Biochemist: The target is a DUF1508 domain-containing protein, or possibly one domain of it: MAAGKKFATIENHETNRRATCHYSSEWGEFTVRFFKGTEHQAGADYKTTDRVDALNTATHWSNEHGR

The starting antibody Fv is: VH: QVQLQESGPGLVKPSETLSLTCTVSGGSISSGNHWWGWIRQPPGKGLEWIGSIDKDGDSFYNPSLKSRVTISVDTSKNQFSLKMNSMTAADTAVYYCARDLEYSGRLRIYVPGSGFVYWGQGTLVTVSS VL: QSALTQPPSVSGAPGQRVAISCTGSSANIGGSNLFHWYQQLPRTAPKLLIYGNSNRPSGVPDRFSGSQSGTSASLVITGLQPEDEADYFCQSNGSNSPAIVFGTGTKVTVL

Here is the predicted structure of the unmutated complex.
Amino acid sequence: MAAGKKFATIENHETNRRATCHYSSEWGEFTVRFFKGTEHQAGADYKTTDRVDALNTATHWSNEHGR
Amino acid sequence: QVQLQESGPGLVKPSETLSLTCTVSGGSISSGNHWWGWIRQPPGKGLEWIGSIDKDGDSFYNPSLKSRVTISVDTSKNQFSLKMNSMTAADTAVYYCARDLEYSGRLRIYVPGSGFVYWGQGTLVTVSS
Amino acid sequence: QSALTQPPSVSGAPGQRVAISCTGSSANIGGSNLFHWYQQLPRTAPKLLIYGNSNRPSGVPDRFSGSQSGTSASLVITGLQPEDEADYFCQSNGSNSPAIVFGTGTKVTVL
Repeated sequence: MAAGKKFATIENHETNRRATCHYSSEWGEFTVRFFKGTEHQAGADYKTTDRVDALNTATHWSNEHGR
Repeated sequence: QVQLQESGPGLVKPSETLSLTCTVSGGSISSGNHWWGWIRQPPGKGLEWIGSIDKDGDSFYNPSLKSRVTISVDTSKNQFSLKMNSMTAADTAVYYCARDLEYSGRLRIYVPGSGFVYWGQGTLVTVSS
Repeated sequence: QSALTQPPSVSGAPGQRVAISCTGSSANIGGSNLFHWYQQLPRTAPKLLIYGNSNRPSGVPDRFSGSQSGTSASLVITGLQPEDEADYFCQSNGSNSPAIVFGTGTKVTVL
């Protein structure tokens, strides 16, 4: 299932963590994709109907201390 | 410093298509993940967001205009463009291009609607027969 | 409604305080809680004045301040100066898809 159009990118300056937020108007649904460097963490994709929840989730993931 | 400049015809006939281009200098559309927007202002009236686009061609539009608006990006020319079909007198306005602010702290965050920090000078488009 | 509501005009004498309200609703901005403000001098492009409710870009005097409560925001100008005579617009985000919503605009007149 396609995640929709990307509307947000969150990048950590100090780590290789980043996240992208996508919106599908077809499903009225947001998808957050999580990355470590170039590696998409596909099993961790997060879906929500709340735009703020998507942004907060992406921000929290990217802010975590990790490799 | 990033600078934006609108270009295109100042006069459009009713029912025709408006085509405007925004040329970016002092920075690159392909650098980062910034959002680039089109906003218009009828003379003596308020601001209306038309739509926004990122370097990958992801685009979002004002629902009231979406059926007749297309925004595109050409990163090789460092430009993004607006097409608006079926122009009427109600579309007479100053048209601006602008770039959204990015949040820059420990995280760098690129989201439409973070605040238009750079604006072009605007170009008046008159729709008249 | 697609626009945030602002008073059409406010006025004050030099040195006075003026406040501009910006009112949204759950219908047009939902749970959005970030507001921005723009100043537009005559015949010029808008200039970002306040972003993220209360942050001032470099070069904006501290007599401009912003605040937010619920779906509404306020811009306050203290020590009003003649050069503050301009149009002021608020902005927030739409309730559903990533969309941008401007306020109706307020003309500030310095008496």

How does it sit?

Structural biologist: Every structure and outcome here is computed, with no experiment to confirm it. Numbering is sequential along each chain; H: and L: mark the antibody's heavy and light chains, and unprefixed residues are the target's. CDR-H3 pairs backbone to backbone with the strand carrying Thr9 and Glu11. CDR-H2 aspartates surround Lys6, H:Trp35 and H:Phe60 meet Phe7, and CDR-L3 rests against Tyr23.

Biochemist: Do H:Asp54 to Ser and H:Gly105 to Phe sacrifice binding strength?

Structural biologist: Yes, predicted strength drops. Serine loses the salt bridge to Lys6, H:Asp58 also lets go of that lysine, and the phenylalanine finds no steady partner. Either substitution could be responsible.

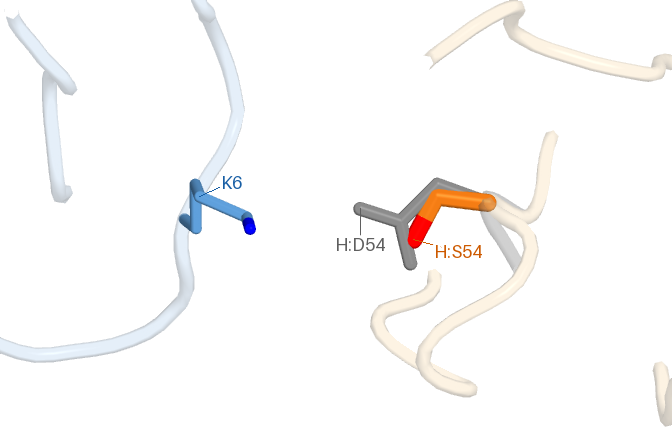
H:Asp54 to Ser near Lys6, with the old side chain gray, the new one orange and the target blue. Here and below, any dashes link polar atoms that lie close in one sampled model; the discussion ignores those that don't recur across predictions.

Biochemist: Would ordering H:Ile109 to Thr with L:Asn96 to Arg give me a better binder?

Structural biologist: No, a far worse one, by prediction. The isoleucine lies against Ile10, and the asparagine grazes Phe30 and Arg51. Polarity beside Ile10 or positive charge near Arg51 might hurt, but the variant has no reliable pose to inspect.

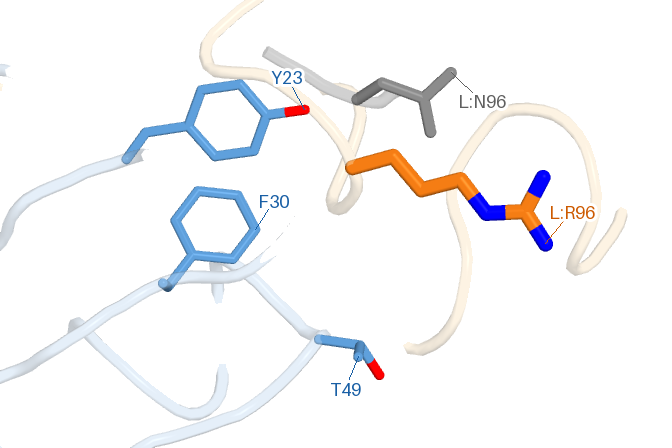
L:Asn96 to Arg, with Tyr23, Phe30 and Thr49.

Biochemist: Can H:Phe60 to Val with L:Pro98 to Thr out-bind the reference, our best design so far?

Structural biologist: No, it is predicted to fall short. The CDR-H2 ring covers Lys5, Lys6 and Phe7, whereas valine only brushes Phe7. Threonine keeps proline's contact with Phe7 but loses Tyr23. Thinner hydrophobic packing at either site could explain it.

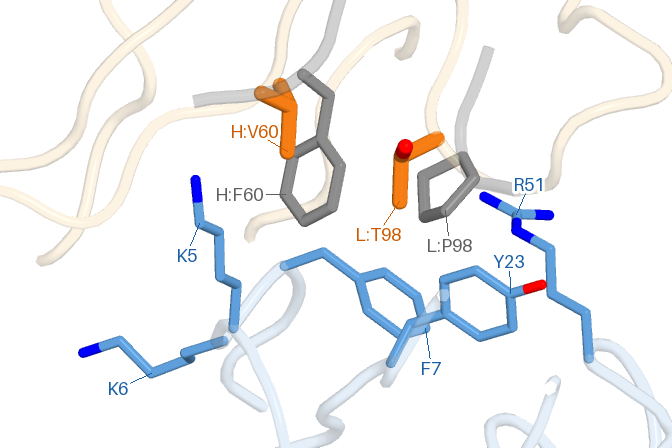
H:Phe60 to Val and L:Pro98 to Thr, with Lys5, Lys6, Phe7, Tyr23 and Arg51.

Biochemist: Describe how H:Asp58 to Asn binds.

Structural biologist: About as the reference does, in the model. Asparagine gives up the salt bridge but still touches Lys6 and hydrogen-bonds to its backbone. Neighbouring aspartates probably supply enough charge.

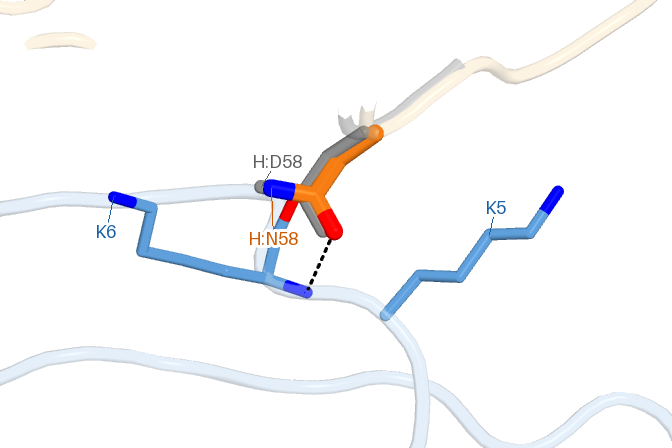
H:Asp58 to Asn beside Lys5 and Lys6.

Biochemist: Does H:Trp35 to Phe cost strength?

Structural biologist: Yes, computed binding weakens. This CDR-H1 tryptophan contacts Lys6 and Phe7 and hydrogen-bonds to the Phe7 backbone. Phenylalanine keeps only the Phe7 packing, so the indole's NH and larger surface probably matter.

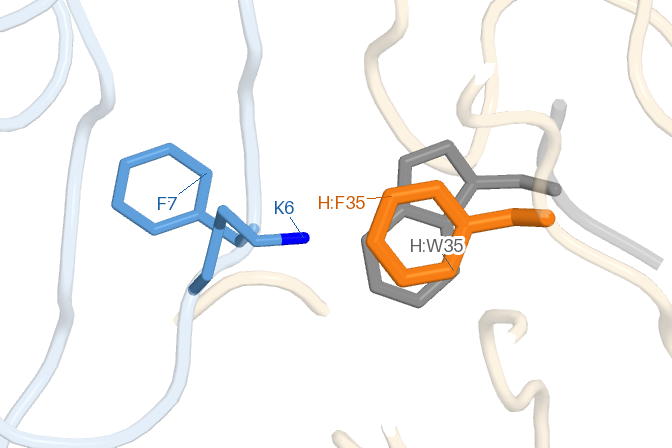
H:Trp35 to Phe beside Lys6 and Phe7.

Biochemist: Would H:Asn33 to Gln with H:Ser59 to Thr make a better binder?

Structural biologist: No, the prediction is worse. The longer CDR-H1 amide still touches Thr9 but loses its hydrogen bond to Glu11. Threonine keeps serine's backbone bond to Lys5 and adds side-chain bonding. The Glu11 loss is a plausible but unisolated cause.

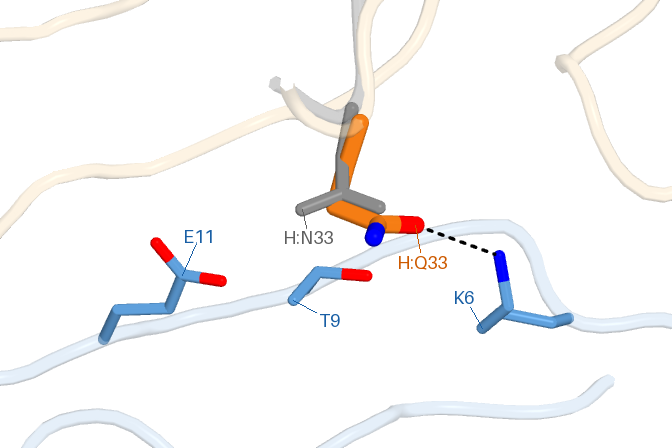
H:Asn33 to Gln, with Lys6, Thr9 and Glu11.

Biochemist: Can H:Ile109 to Trp with H:Tyr110 to Ile beat the reference?

Structural biologist: No, it falls far short in the prediction. The original residues lie against Ile10 and Thr9 respectively, with the tyrosine's backbone bonded to Thr9. No trustworthy pose emerges; crowding by tryptophan or loss of the tyrosine ring might disrupt the strand pairing.

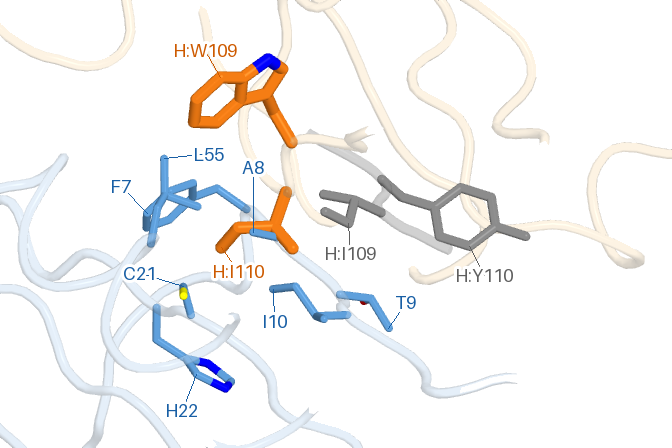
H:Ile109 to Trp and H:Tyr110 to Ile laid onto the earlier pose, with Phe7 through Ile10, Cys21, His22 and Leu55.

Biochemist: How does H:Ile109 to Phe with L:Asn96 to Glu compare?

Structural biologist: It is expected to bind more weakly. Phenylalanine keeps Ile10 and reaches Thr59, while glutamate loses the faint touches on Phe30 and Arg51. These contacts don't clearly explain the drop.

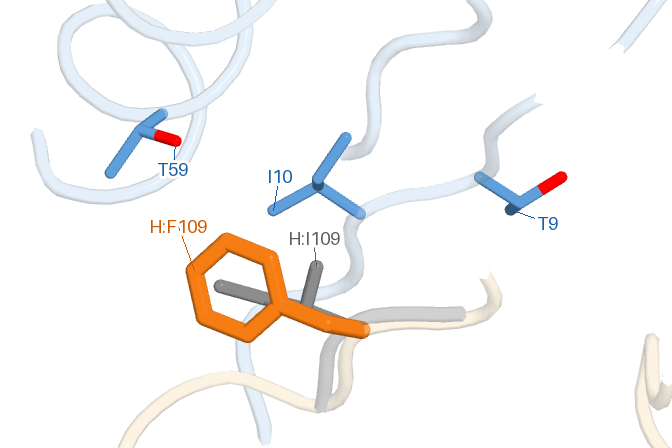
H:Ile109 to Phe, with Thr9, Ile10 and Thr59.

Biochemist: Do L:Gly94 to Pro and L:Ser97 to Thr sacrifice strength?

Structural biologist: No, predicted strength improves, and this becomes the reference. Glycine has no steady contact, whereas proline's backbone hydrogen-bonds to helical Arg51. Threonine stays against Tyr23, H:Phe60 joins it, and H:Val111 gains Phe7 and Leu55. Proline may stiffen CDR-L3 usefully, though the credit belongs to the pair.

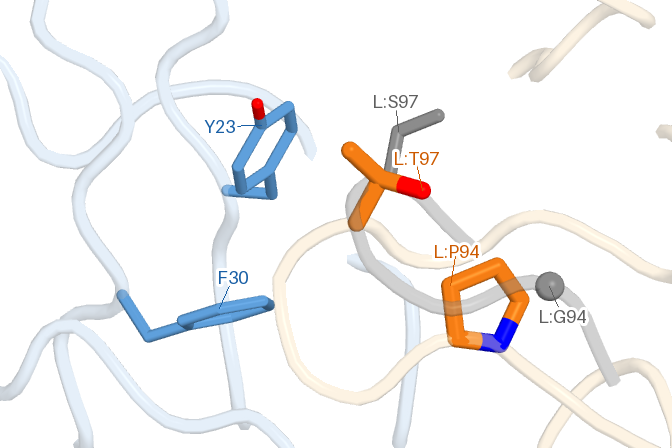
L:Gly94 to Pro and L:Ser97 to Thr, with Tyr23 and Phe30.

Biochemist: Would ordering H:Arg108 to Met get me something better?

Structural biologist: No, a predicted equivalent, so the reference stays. Packing replaces the hydrogen bond to His13, and H:Asn33 loses its Glu11 bond. Backbone pairing with Glu11 survives and seems to matter more than this side chain.

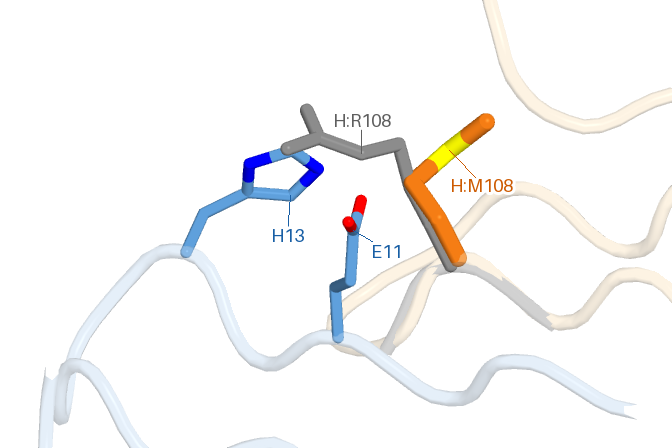
H:Arg108 to Met beside Glu11 and His13.

Biochemist: Can H:Leu107 to Ala out-bind the reference?

Structural biologist: Yes, by prediction it can, and it is carried forward. Leucine presses against Asn12, Thr59, Ser62 and Asn63; alanine only skims Ile10, Glu11, Asn12 and Asn63. Neighbouring H:Arg106 now contacts Asn63 and hydrogen-bonds to its backbone. Removing a greasy side chain from this polar patch may let the loop settle.

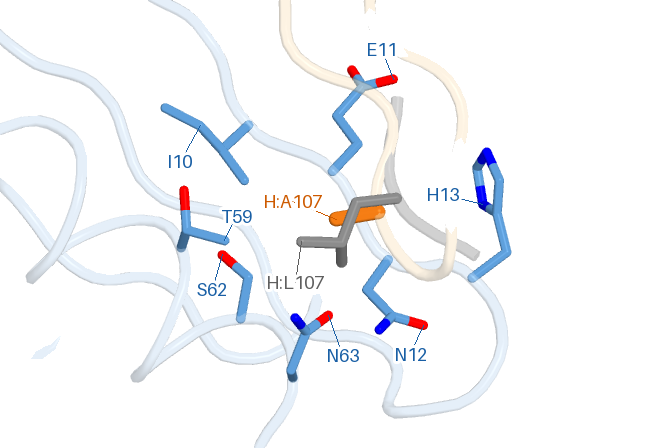
H:Leu107 to Ala, with Ile10 through His13, Thr59, Ser62 and Asn63.

Biochemist: Describe how H:Ile109 to Val binds.

Structural biologist: Much like the reference, computationally. Valine preserves the Ile10 contact, suggesting that a compact, branched hydrophobe suffices.

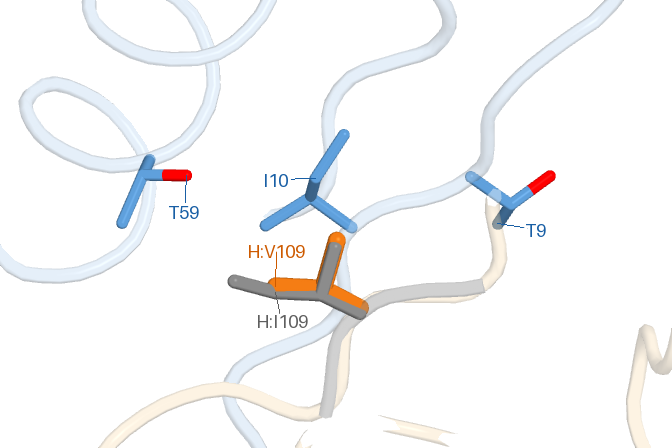
H:Ile109 to Val, with Thr9, Ile10 and Thr59.

Biochemist: Does H:Asp58 to Asn sacrifice strength in this background?

Structural biologist: No, modelled strength is preserved. Asparagine still touches Lys6 but loses Lys5 and the salt bridge, and the bridge from H:Asp54 goes too. Full charge pairing appears unnecessary.

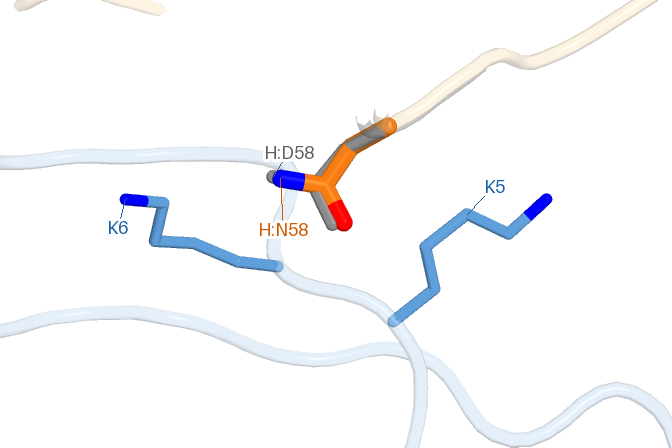
H:Asp58 to Asn in this background, beside Lys5 and Lys6.

Biochemist: Would H:Tyr110 to Leu with L:Thr97 to Val be a better order?

Structural biologist: No, it is predicted to be worse. Leucine keeps the backbone bond to Thr9 but loses the ring's packing there. Valine trades threonine's firm Tyr23 contact for glancing ones with Tyr23, Phe30 and Arg51. This step alone cannot separate them.

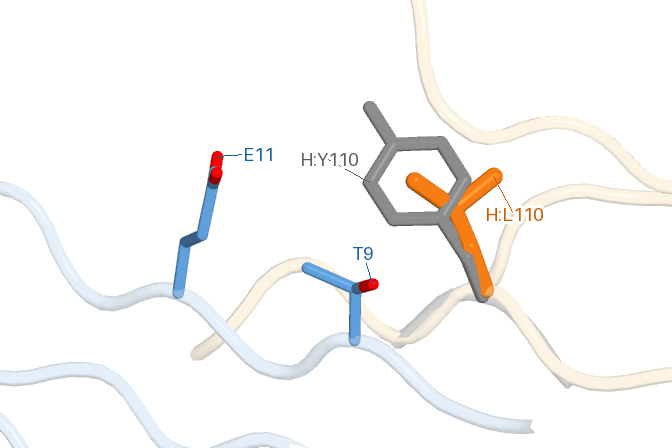
H:Tyr110 to Leu beside Thr9 and Glu11.

Biochemist: Can H:Asp56 to Gly outdo the reference?

Structural biologist: No, the model has them about tied. Its Lys6 salt bridge disappears, as does that of H:Asp58. The bridge from H:Asp54 remains and may be enough.

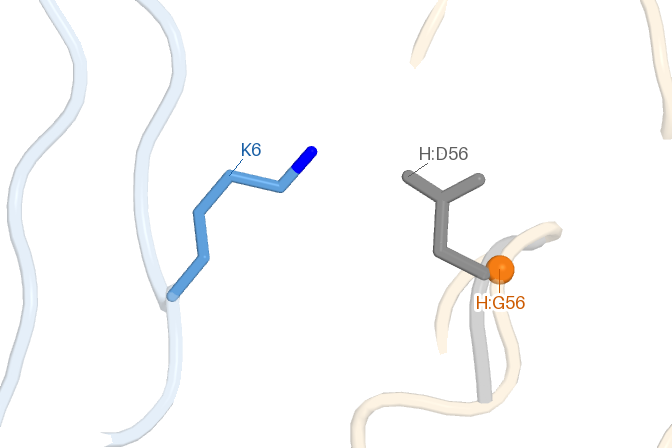
H:Asp56 to Gly near Lys6.

Biochemist: How does L:Thr97 to Val bind on its own?

Structural biologist: About as the reference does, by prediction. The Tyr23 contact loosens again, while L:Pro98 gains Phe30. That points to H:Tyr110 to Leu as the likely cost when they are paired.

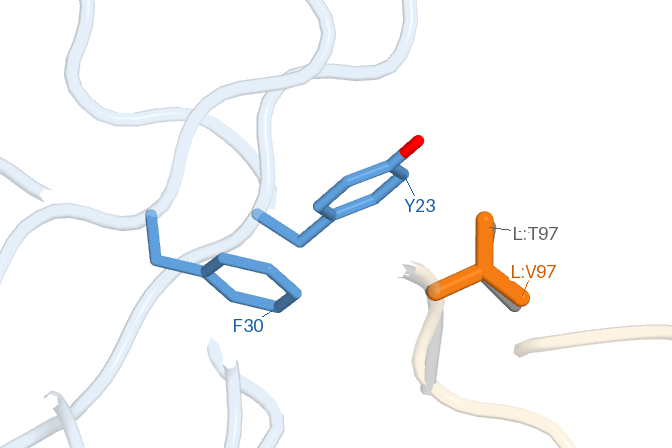
L:Thr97 to Val beside Tyr23 and Phe30.

Biochemist: Which design is best overall?

Structural biologist: The one with L:Gly94 to Pro, L:Ser97 to Thr and H:Leu107 to Ala, which has a confidently modelled interface and better predicted binding than the start: VH: QVQLQESGPGLVKPSETLSLTCTVSGGSISSGNHWWGWIRQPPGKGLEWIGSIDKDGDSFYNPSLKSRVTISVDTSKNQFSLKMNSMTAADTAVYYCARDLEYSGRARIYVPGSGFVYWGQGTLVTVSS VL: QSALTQPPSVSGAPGQRVAISCTGSSANIGGSNLFHWYQQLPRTAPKLLIYGNSNRPSGVPDRFSGSQSGTSASLVITGLQPEDEADYFCQSNPSNTPAIVFGTGTKVTVL

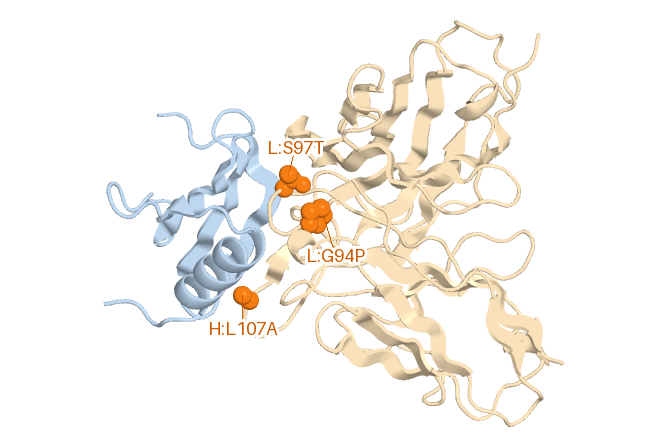
The final complex, with the target pale blue, the binder pale orange and substituted side chains as orange spheres.

Biochemist: What does this target want from a binder?

Structural biologist: The predictions favor CDR-H3 backbone pairing with Thr9 and Glu11, with isoleucine or valine at H:109 against Ile10, tyrosine at H:110 over Thr9, and small alanine at H:107. Phe7 suits tryptophan at H:35 and, on paired evidence, H:Phe60 and L:Pro98. L:Pro94 with L:Thr97 suits the Arg51 and Tyr23 side. Keep some negative charge near Lys6, although H:Asp56 and H:Asp58 are individually replaceable.

Avoid phenylalanine at H:35 and bulk like leucine at H:107. Polar or aromatic residues at H:109, charge at L:96, aliphatic residues at H:110, serine at H:54 and glutamine at H:33 are also suspect, though each appears only alongside another substitution.